Client: My target is a DUF4129 domain-containing protein, with this sequence: MAKKKKQKKKKKGPEINVKERLQNVKVLVETNRSKEAIAYIYLVYDDLINNKFNKPRLVHQTIREYAIKCVNELEKSLKPELVYPFIKKIEDIIYGGIEPTNKELNFAIDLFSNLYRDITGNNLSFTL

My starting design is a 94-residue minibinder: SEEEEKAVEELLKKFEELAIKLDKGEISLDELAEAVADLFDELLEKLGKVSAPLLFSIYFEMAEIVRKKIKDKDKRKRIRSMLLYIVKDVERAQ

Backbone model:
Amino acid sequence: MAKKKKQKKKKKGPEINVKERLQNVKVLVETNRSKEAIAYIYLVYDDLINNKFNKPRLVHQTIREYAIKCVNELEKSLKPELVYPFIKKIEDIIYGGIEPTNKELNFAIDLFSNLYRDITGNNLSFTL
Amino acid sequence: SEEEEKAVEELLKKFEELAIKLDKGEISLDELAEAVADLFDELLEKLGKVSAPLLFSIYFEMAEIVRKKIKDKDKRKRIRSMLLYIVKDVERAQ
Repeated sequence: MAKKKKQKKKKKGPEINVKERLQNVKVLVETNRSKEAIAYIYLVYDDLINNKFNKPRLVHQTIREYAIKCVNELEKSLKPELVYPFIKKIEDIIYGGIEPTNKELNFAIDLFSNLYRDITGNNLSFTL
Repeated sequence: SEEEEKAVEELLKKFEELAIKLDKGEISLDELAEAVADLFDELLEKLGKVSAPLLFSIYFEMAEIVRKKIKDKDKRKRIRSMLLYIVKDVERAQ
């Protein structure tokens, strides 16, 4: 009789299938919804930070407050020269309501790819 | 679909009413967060599942309501950040 292995309680959000979630980014871009695509990239970023470092964003915490806290506490893994331009772009889209150009979209994806590598140690396998 | 469009329109109408109440000081940010979570629960009950593209469409419609109805710049930032938090939770829960 095989013993059933004890399964560790699982937080579904932090252990994210990044490839699957990034397909939503591709769908949004292909349907001319690039500002939504950039907003979704932020949610993947948020989940990666929480997954890797067990540091959730609080419900009333602004995106910038969270970014500053994370950089200050995780400076080996989160370079300010990548995080702050990334968060600035996210804020411009979320608050400004301006549809990003393809160049701006690619810039945000490039920043995210570098952050992904720094956070996980793996290259991001994703193309638009 | 027509069913999705109707459910989303009702959610957005209810959110607009909540945003107006928040701007008047009739409800708090905590009360708004709770009410918005209830709106998404209601949406999921009606539709069963809501795609990520649809969730972000709803987010940006709500963000536009916030821009139009909430005068305080700091409150607008906090509400939009809160809406992203809720959208993430909804997307994750599915």

How does it sit?

Consultant: It is predicted to bind mainly through its third and fourth helices. On the third, Pro53 rests on the target's Leu28, Phe56 and Phe60 cover the area around its Glu36 and Ala39, and Tyr59 meets its Ile94. On the fourth, Leu84 lies against the target's Leu43 and Ile94, Arg80 against its Tyr95, and Tyr85 against its loop at Leu58 and Val59. The binder's Arg78, Lys88 and Glu91 add salt bridges. All structures and mutation effects here are computed predictions, not measurements.

Client: Is a candidate with S57E and L84F likely to gain or lose predicted affinity?

Consultant: Likely to lose it, and no reliable pose emerges. The binder's Ser57 only grazes the target's Arg33 and Glu36, while Leu84 fits against its Leu43 and Ile94. Glutamate might repel Glu36, or phenylalanine might be too bulky; the pair leaves this open.

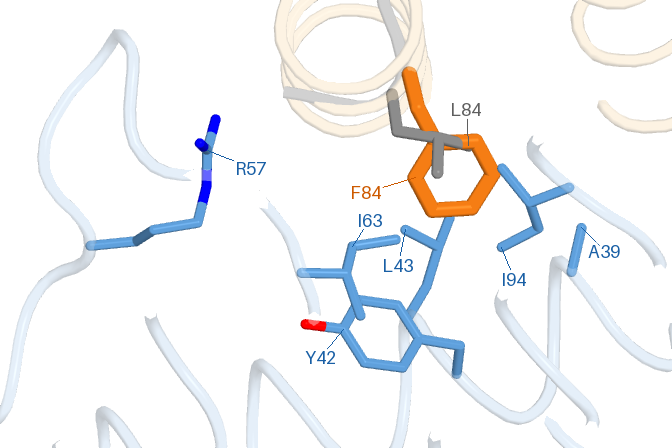
L84F near the target's Leu43 and Ile94, with the old side chain gray, the new one orange and target residues blue. Only one of the repeated predictions is pictured each time, with dashes for its possible hydrogen bonds; only those that persist from model to model count as bonds in the text.

Client: Do F56A and S81A improve or worsen modelled binding?

Consultant: Neither; the prediction looks neutral. Ala56 keeps the target's Glu36 but gives up Ala39, Tyr40 and Leu43. Ala81 loses hydrogen bonds to its Ile63 and Tyr95 but touches Thr62. New packing by the binder's Ala52 and Met82 may compensate. The starting design remains the current lead.

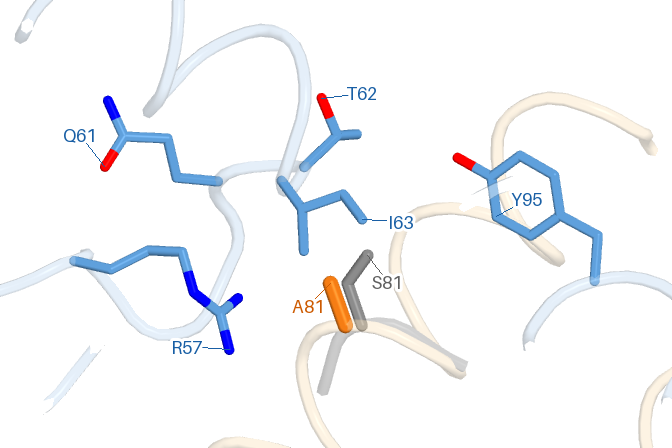
S81A among the target's Arg57, Thr62, Ile63 and Tyr95.

Client: Is F56K with K88I worth synthesizing if my goal is tighter predicted binding?

Consultant: No, it is expected to bind far worse, and its placement is uncertain. Lysine puts a charge where the binder's Phe56 covers a largely nonpolar patch, and isoleucine cannot keep Lys88's salt bridges to the target's Asp46 and Asp47. Either could be costly.

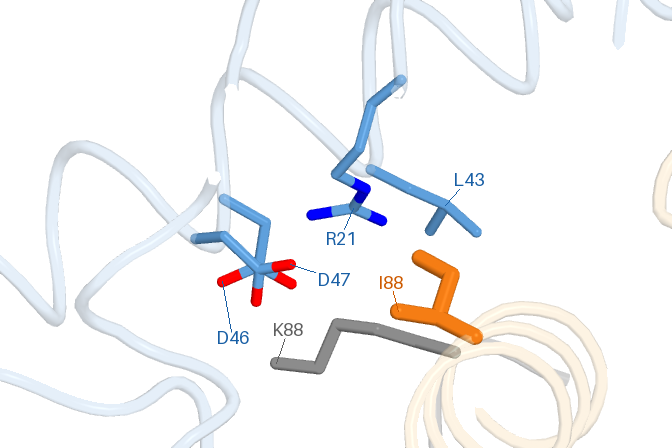
K88I, overlaid on the earlier design's pose, near the target's Leu43, Asp46 and Asp47.

Client: Evaluate F60V with S81G: is it predicted to be a better binder, worse or equivalent?

Consultant: A better binder by prediction, and now the current lead. Val60 keeps the target's Lys35 and Glu36 while releasing Ala39 and Ile93. Gly81 retains only the backbone hydrogen bond to its Arg57. Smaller residues may let the helices settle, since the binder's Tyr59 now reaches Ala39 and its Ser57 bonds to Glu36, but neither mutation can be credited separately.

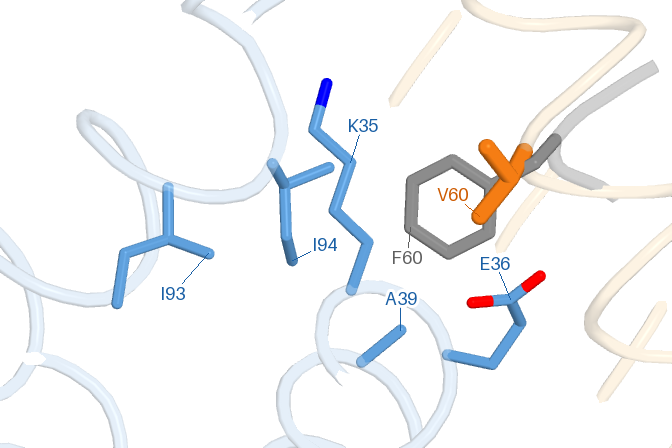
F60V beside the target's Lys35, Glu36 and Ala39.

Client: Would R67K with R92K be expected to gain or lose affinity?

Consultant: It is predicted to lose affinity against the current lead. Lys67 brushes the target's Gly97 but no longer Tyr95, and Lys92 keeps the salt bridge to its Asp47. These small changes explain little, though the binder's Tyr85 also comes off the target's Leu58 and Val59.

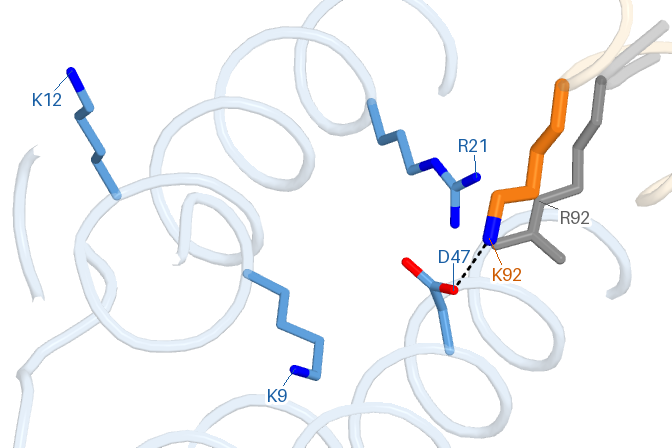
R92K near the target's Arg21 and Asp47.

Client: Can you tell me whether D30T with A52Q improves or worsens computed binding?

Consultant: It is predicted to worsen it greatly, with no dependable binding pose. The binder's Asp30 has no lasting target contact in the current lead, whereas Ala52 sits against the target's Asn24. Glutamine may not fit there, although an effect of Thr30 cannot be excluded.

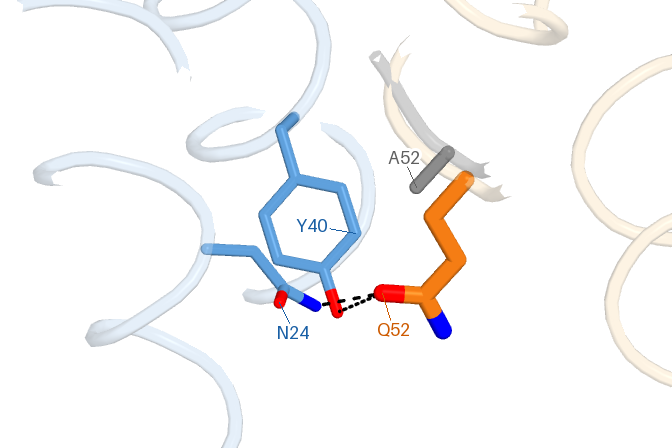
A52Q beside the target's Asn24 and Tyr40.

Client: Is M82S worth making?

Consultant: No, it is predicted to bind worse. The binder's Met82 packs against the target's Val59. Serine trades that for a hydrogen bond to its His60, and the binder's Tyr85 loses Leu58 and Val59. This loop seems to value nonpolar cover over an extra polar bond.

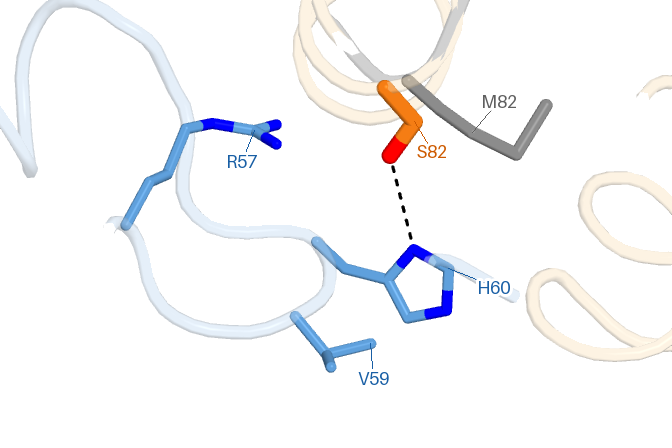
M82S by the target's Arg57, Val59 and His60.

Client: How would you rate L84F combined with E91I?

Consultant: As a much worse binder in the prediction, which finds no convincing pose. The binder's Leu84 now nestles against the target's Tyr42 and Leu43, where a ring may crowd. Isoleucine also forfeits Glu91's salt bridge to the target's Arg21 and hydrogen bond to its Tyr40. Both are plausible causes.

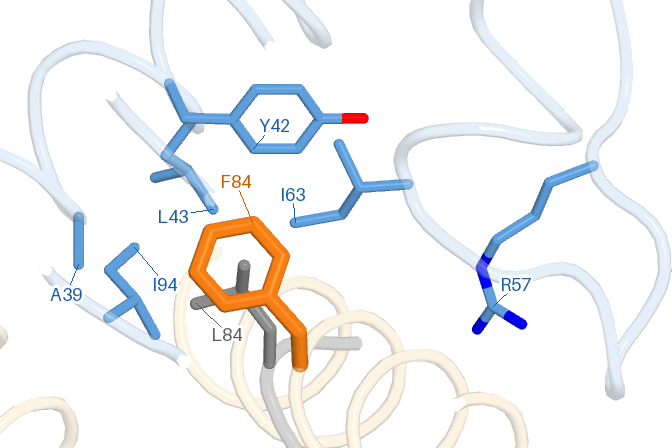
L84F among the target's Tyr42, Leu43 and Ile94.

Client: Assess whether R80Y is likely to gain or lose predicted affinity.

Consultant: Likely to gain a great deal, and it becomes the current lead. Like the arginine, the binder's Tyr80 lies on the target's Tyr95, but an uncharged, hydrophobic side chain may suit that ring better. The binder's Arg67 also gains hydrogen bonds to the backbone of the target's Ile94 and Tyr95, while Ser57 loses its bond to Glu36.

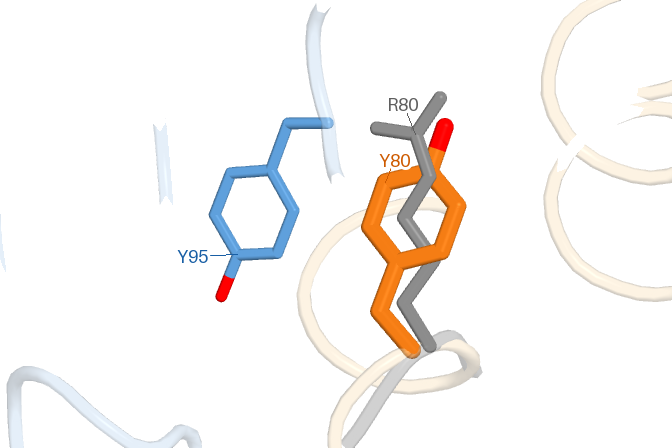
R80Y against the target's Tyr95.

Client: Do P53H and L84N help or hurt?

Consultant: They are expected to hurt badly, and the model cannot place the binder with confidence. Pro53 rests on the target's Leu28, and Leu84 on its Tyr42. Both replacements put polar groups into hydrophobic contacts, so either may be responsible.

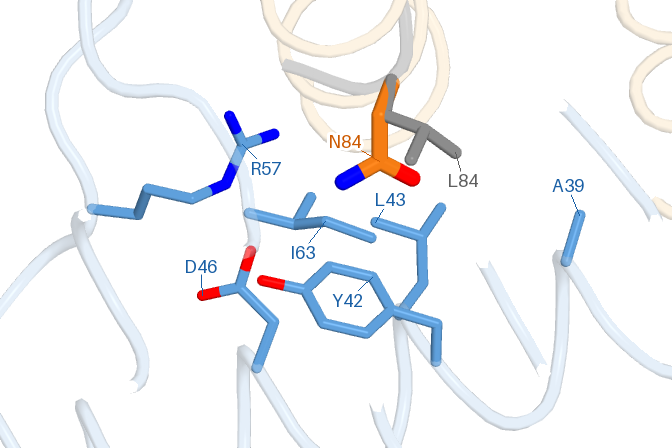
L84N, overlaid on the earlier design's pose, near the target's Tyr42 and Leu43.

Client: Is Y80L worth synthesizing for a tighter modelled grip?

Consultant: Probably not; predicted binding looks unchanged. Leucine still covers the target's Tyr95, and the binder's Lys77 and Ser57 pick up hydrogen bonds to Tyr95 and Glu36, respectively. Hydrophobic contact therefore seems to matter more here than an aromatic ring. The current lead keeps Tyr80.

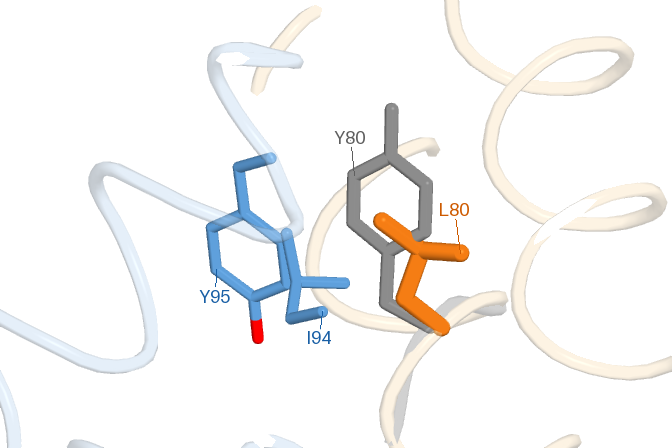
Y80L beside the target's Ile94 and Tyr95.

Client: Evaluate P53Y with V60H: better, worse or equivalent?

Consultant: A far worse binder, as modelled. Tyr53 makes a backbone hydrogen bond to the target's Arg33 but abandons Leu28, and the binder's His60 keeps Glu36 but not Lys35. Its Tyr59 and Arg67 both lose the target's Ile94, suggesting that one or both larger residues displace the third helix.

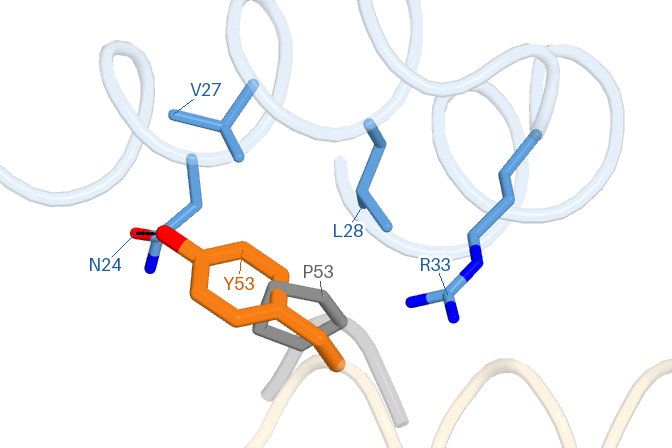
P53Y near the target's Leu28 and Arg33.

Client: Does Y80L together with L84T stand to gain or lose computed affinity?

Consultant: It is expected to lose a lot. Leu80 still meets the target's Tyr95, and Thr84 its Tyr42, though the binder's Tyr85 slips off Leu58. Since Y80L alone looks neutral, L84T is the likely cause. Threonine is shorter, more polar and less suited to a helix, so it may fill leucine's place poorly.

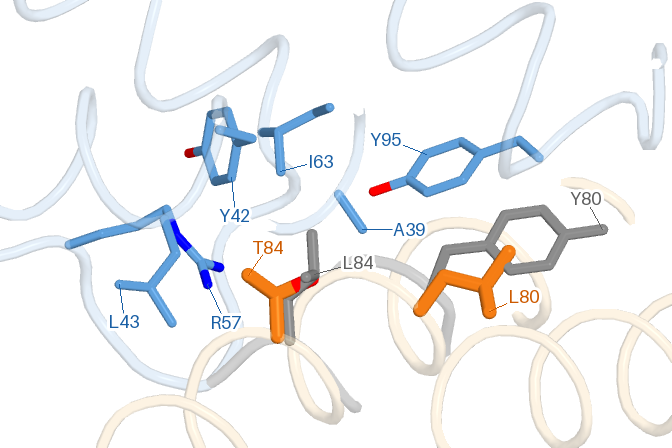
L84T and Y80L with the target's Tyr42, Leu43 and Tyr95.

Client: Does A93V improve or worsen predicted binding?

Consultant: Neither; it is computed to be neutral. The binder's residue 93 has no consistent target contact as alanine or valine. Its Arg67 loses the bonds to the backbone of the target's Ile94 and Tyr95 without evident cost, so those may contribute little.

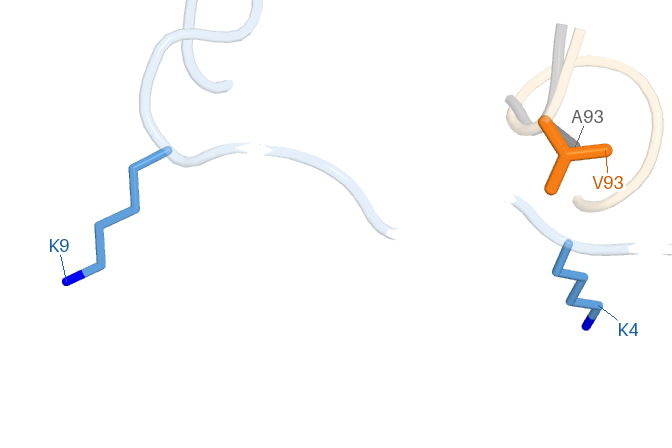
A93V with the target's Lys4 and Lys9.

Client: Would S57G with Y59K be worth making?

Consultant: No, its predicted binding is much worse. Gly57 exchanges serine's hydrogen bond to the target's Arg33 for a backbone bond to Glu36. Lys59 only skims the target's Ala39, where tyrosine spans Ala39 and Ile94. Losing that hydrophobic cover is a plausible cause, but glycine could also loosen the helix.

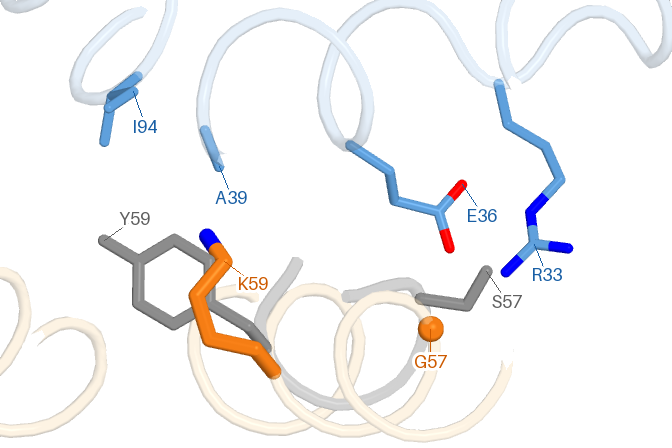
S57G and Y59K near the target's Arg33, Glu36, Ala39 and Ile94.

Client: Where do K77Q and R92K come out: better, worse or equivalent?

Consultant: Equivalent in predicted binding, so the current lead stays. Gln77 lies on the target's Tyr95 as lysine does, and Lys92 preserves the salt bridge to its Asp47. This hints that R67K drives the earlier loss alongside R92K, although that comparison uses a different lead.

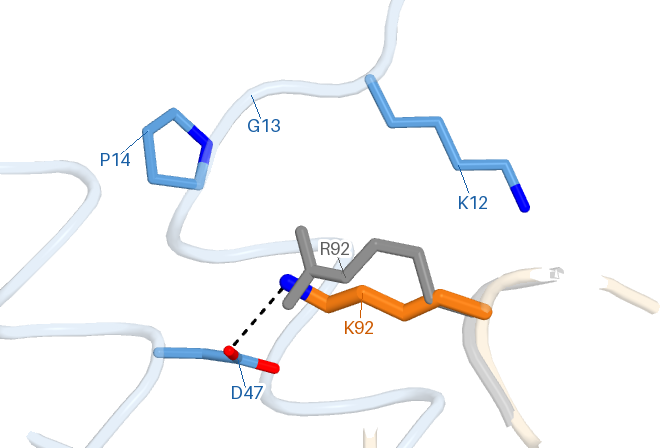
R92K near the target's Lys12 and Asp47.

Client: Is A63Y likely to gain or lose modelled affinity?

Consultant: Likely to lose heavily. The binder's Ala63 makes no lasting target contact, while tyrosine packs against the target's Ile94 and hydrogen-bonds to its backbone. However, the binder's Tyr59 and Arg67 both lose Ile94. The new ring appears to displace more useful contact than it supplies.

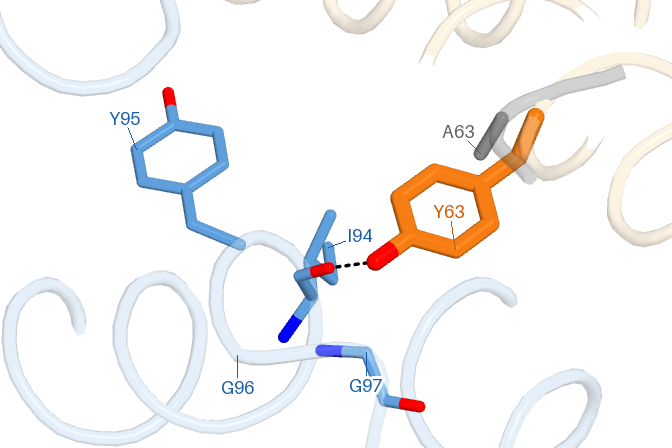
A63Y beside the target's Ile94, Tyr95 and Gly96.

Client: Can you tell me whether F56A with R92N is expected to improve or worsen binding?

Consultant: It improves predicted binding and becomes the current lead. Ala56 touches the target's Leu28 and Glu36, giving up Ala39, Tyr40 and Leu43, while the binder's Ala52 settles onto Asn24 and Tyr40. Asn92 loses the salt bridge to the target's Asp47 but removes a positive charge near its Arg21. Closer seating or less repulsion could explain the gain; neither is isolated.

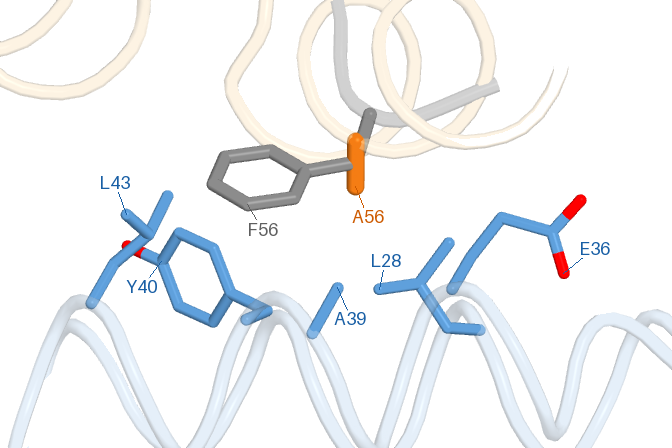
F56A among the target's Leu28, Glu36, Ala39 and Tyr40.

Client: Is A63R worth synthesizing for tighter predicted binding?

Consultant: No, it is expected to bind worse. Where alanine just brushes the target's Ile94, arginine packs on it and bonds to its backbone, but brings positive charge near the target's Lys35. The binder's Glu64 loses its salt bridge to Lys35, and Tyr59 loses Ile94. As with tyrosine, extra bulk seems to disturb the neighbors.

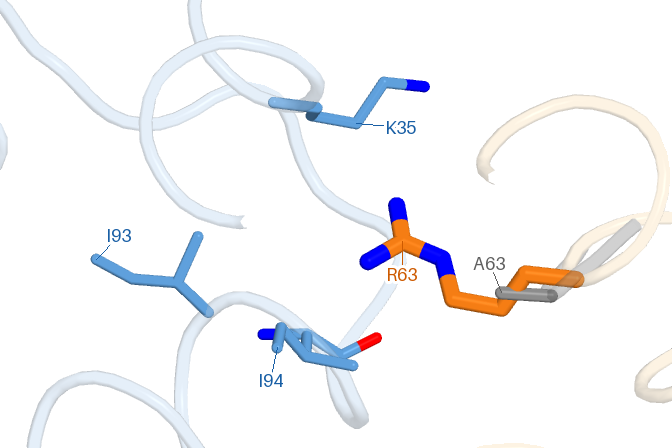
A63R near the target's Lys35, Ile93 and Ile94.

Client: Which design is best overall?

Consultant: The one carrying F56A, F60V, R80Y, S81G and R92N. It has a confidently modelled interface and is predicted to bind far better than the start.

Its sequence is: SEEEEKAVEELLKKFEELAIKLDKGEISLDELAEAVADLFDELLEKLGKVSAPLLASIYVEMAEIVRKKIKDKDKRKRIYGMLLYIVKDVENAQ

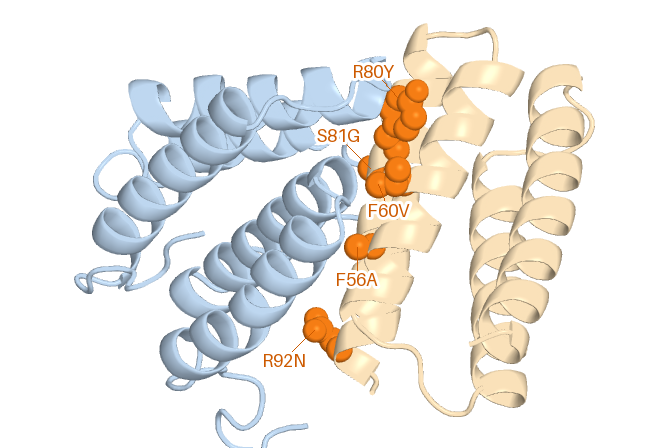
The final complex, with the target pale blue, the binder pale orange and side chains that differ from the start as orange spheres.

Client: So what does this target want from a binder?

Consultant: The predictions favor hydrophobic anchors with small residues between them. The anchors are the binder's Tyr59 on the target's Ala39 and Ile94, tyrosine or leucine at 80 on Tyr95, Leu84 on Tyr42 and Leu43, and Met82 and Tyr85 on the loop around Val59. Alanine is favored at binder position 63. The best design also has compact residues at 52, 53, 56, 60 and 81, though those are only changed in pairs.

Around this core, the binder's Glu64, Arg78 and Glu91 pair with the target's Lys35, Glu65 and Arg21, respectively, though their individual worth is unknown. Binder positions 77, 92 and 93 look more forgiving.

The predictions argue against bulk at 63, against small polar residues at 82 or 84, and, less certainly, against phenylalanine at 84 or lysine at 59. They also disfavor a new hydrogen bond that comes at the cost of Tyr59's or Tyr85's packing.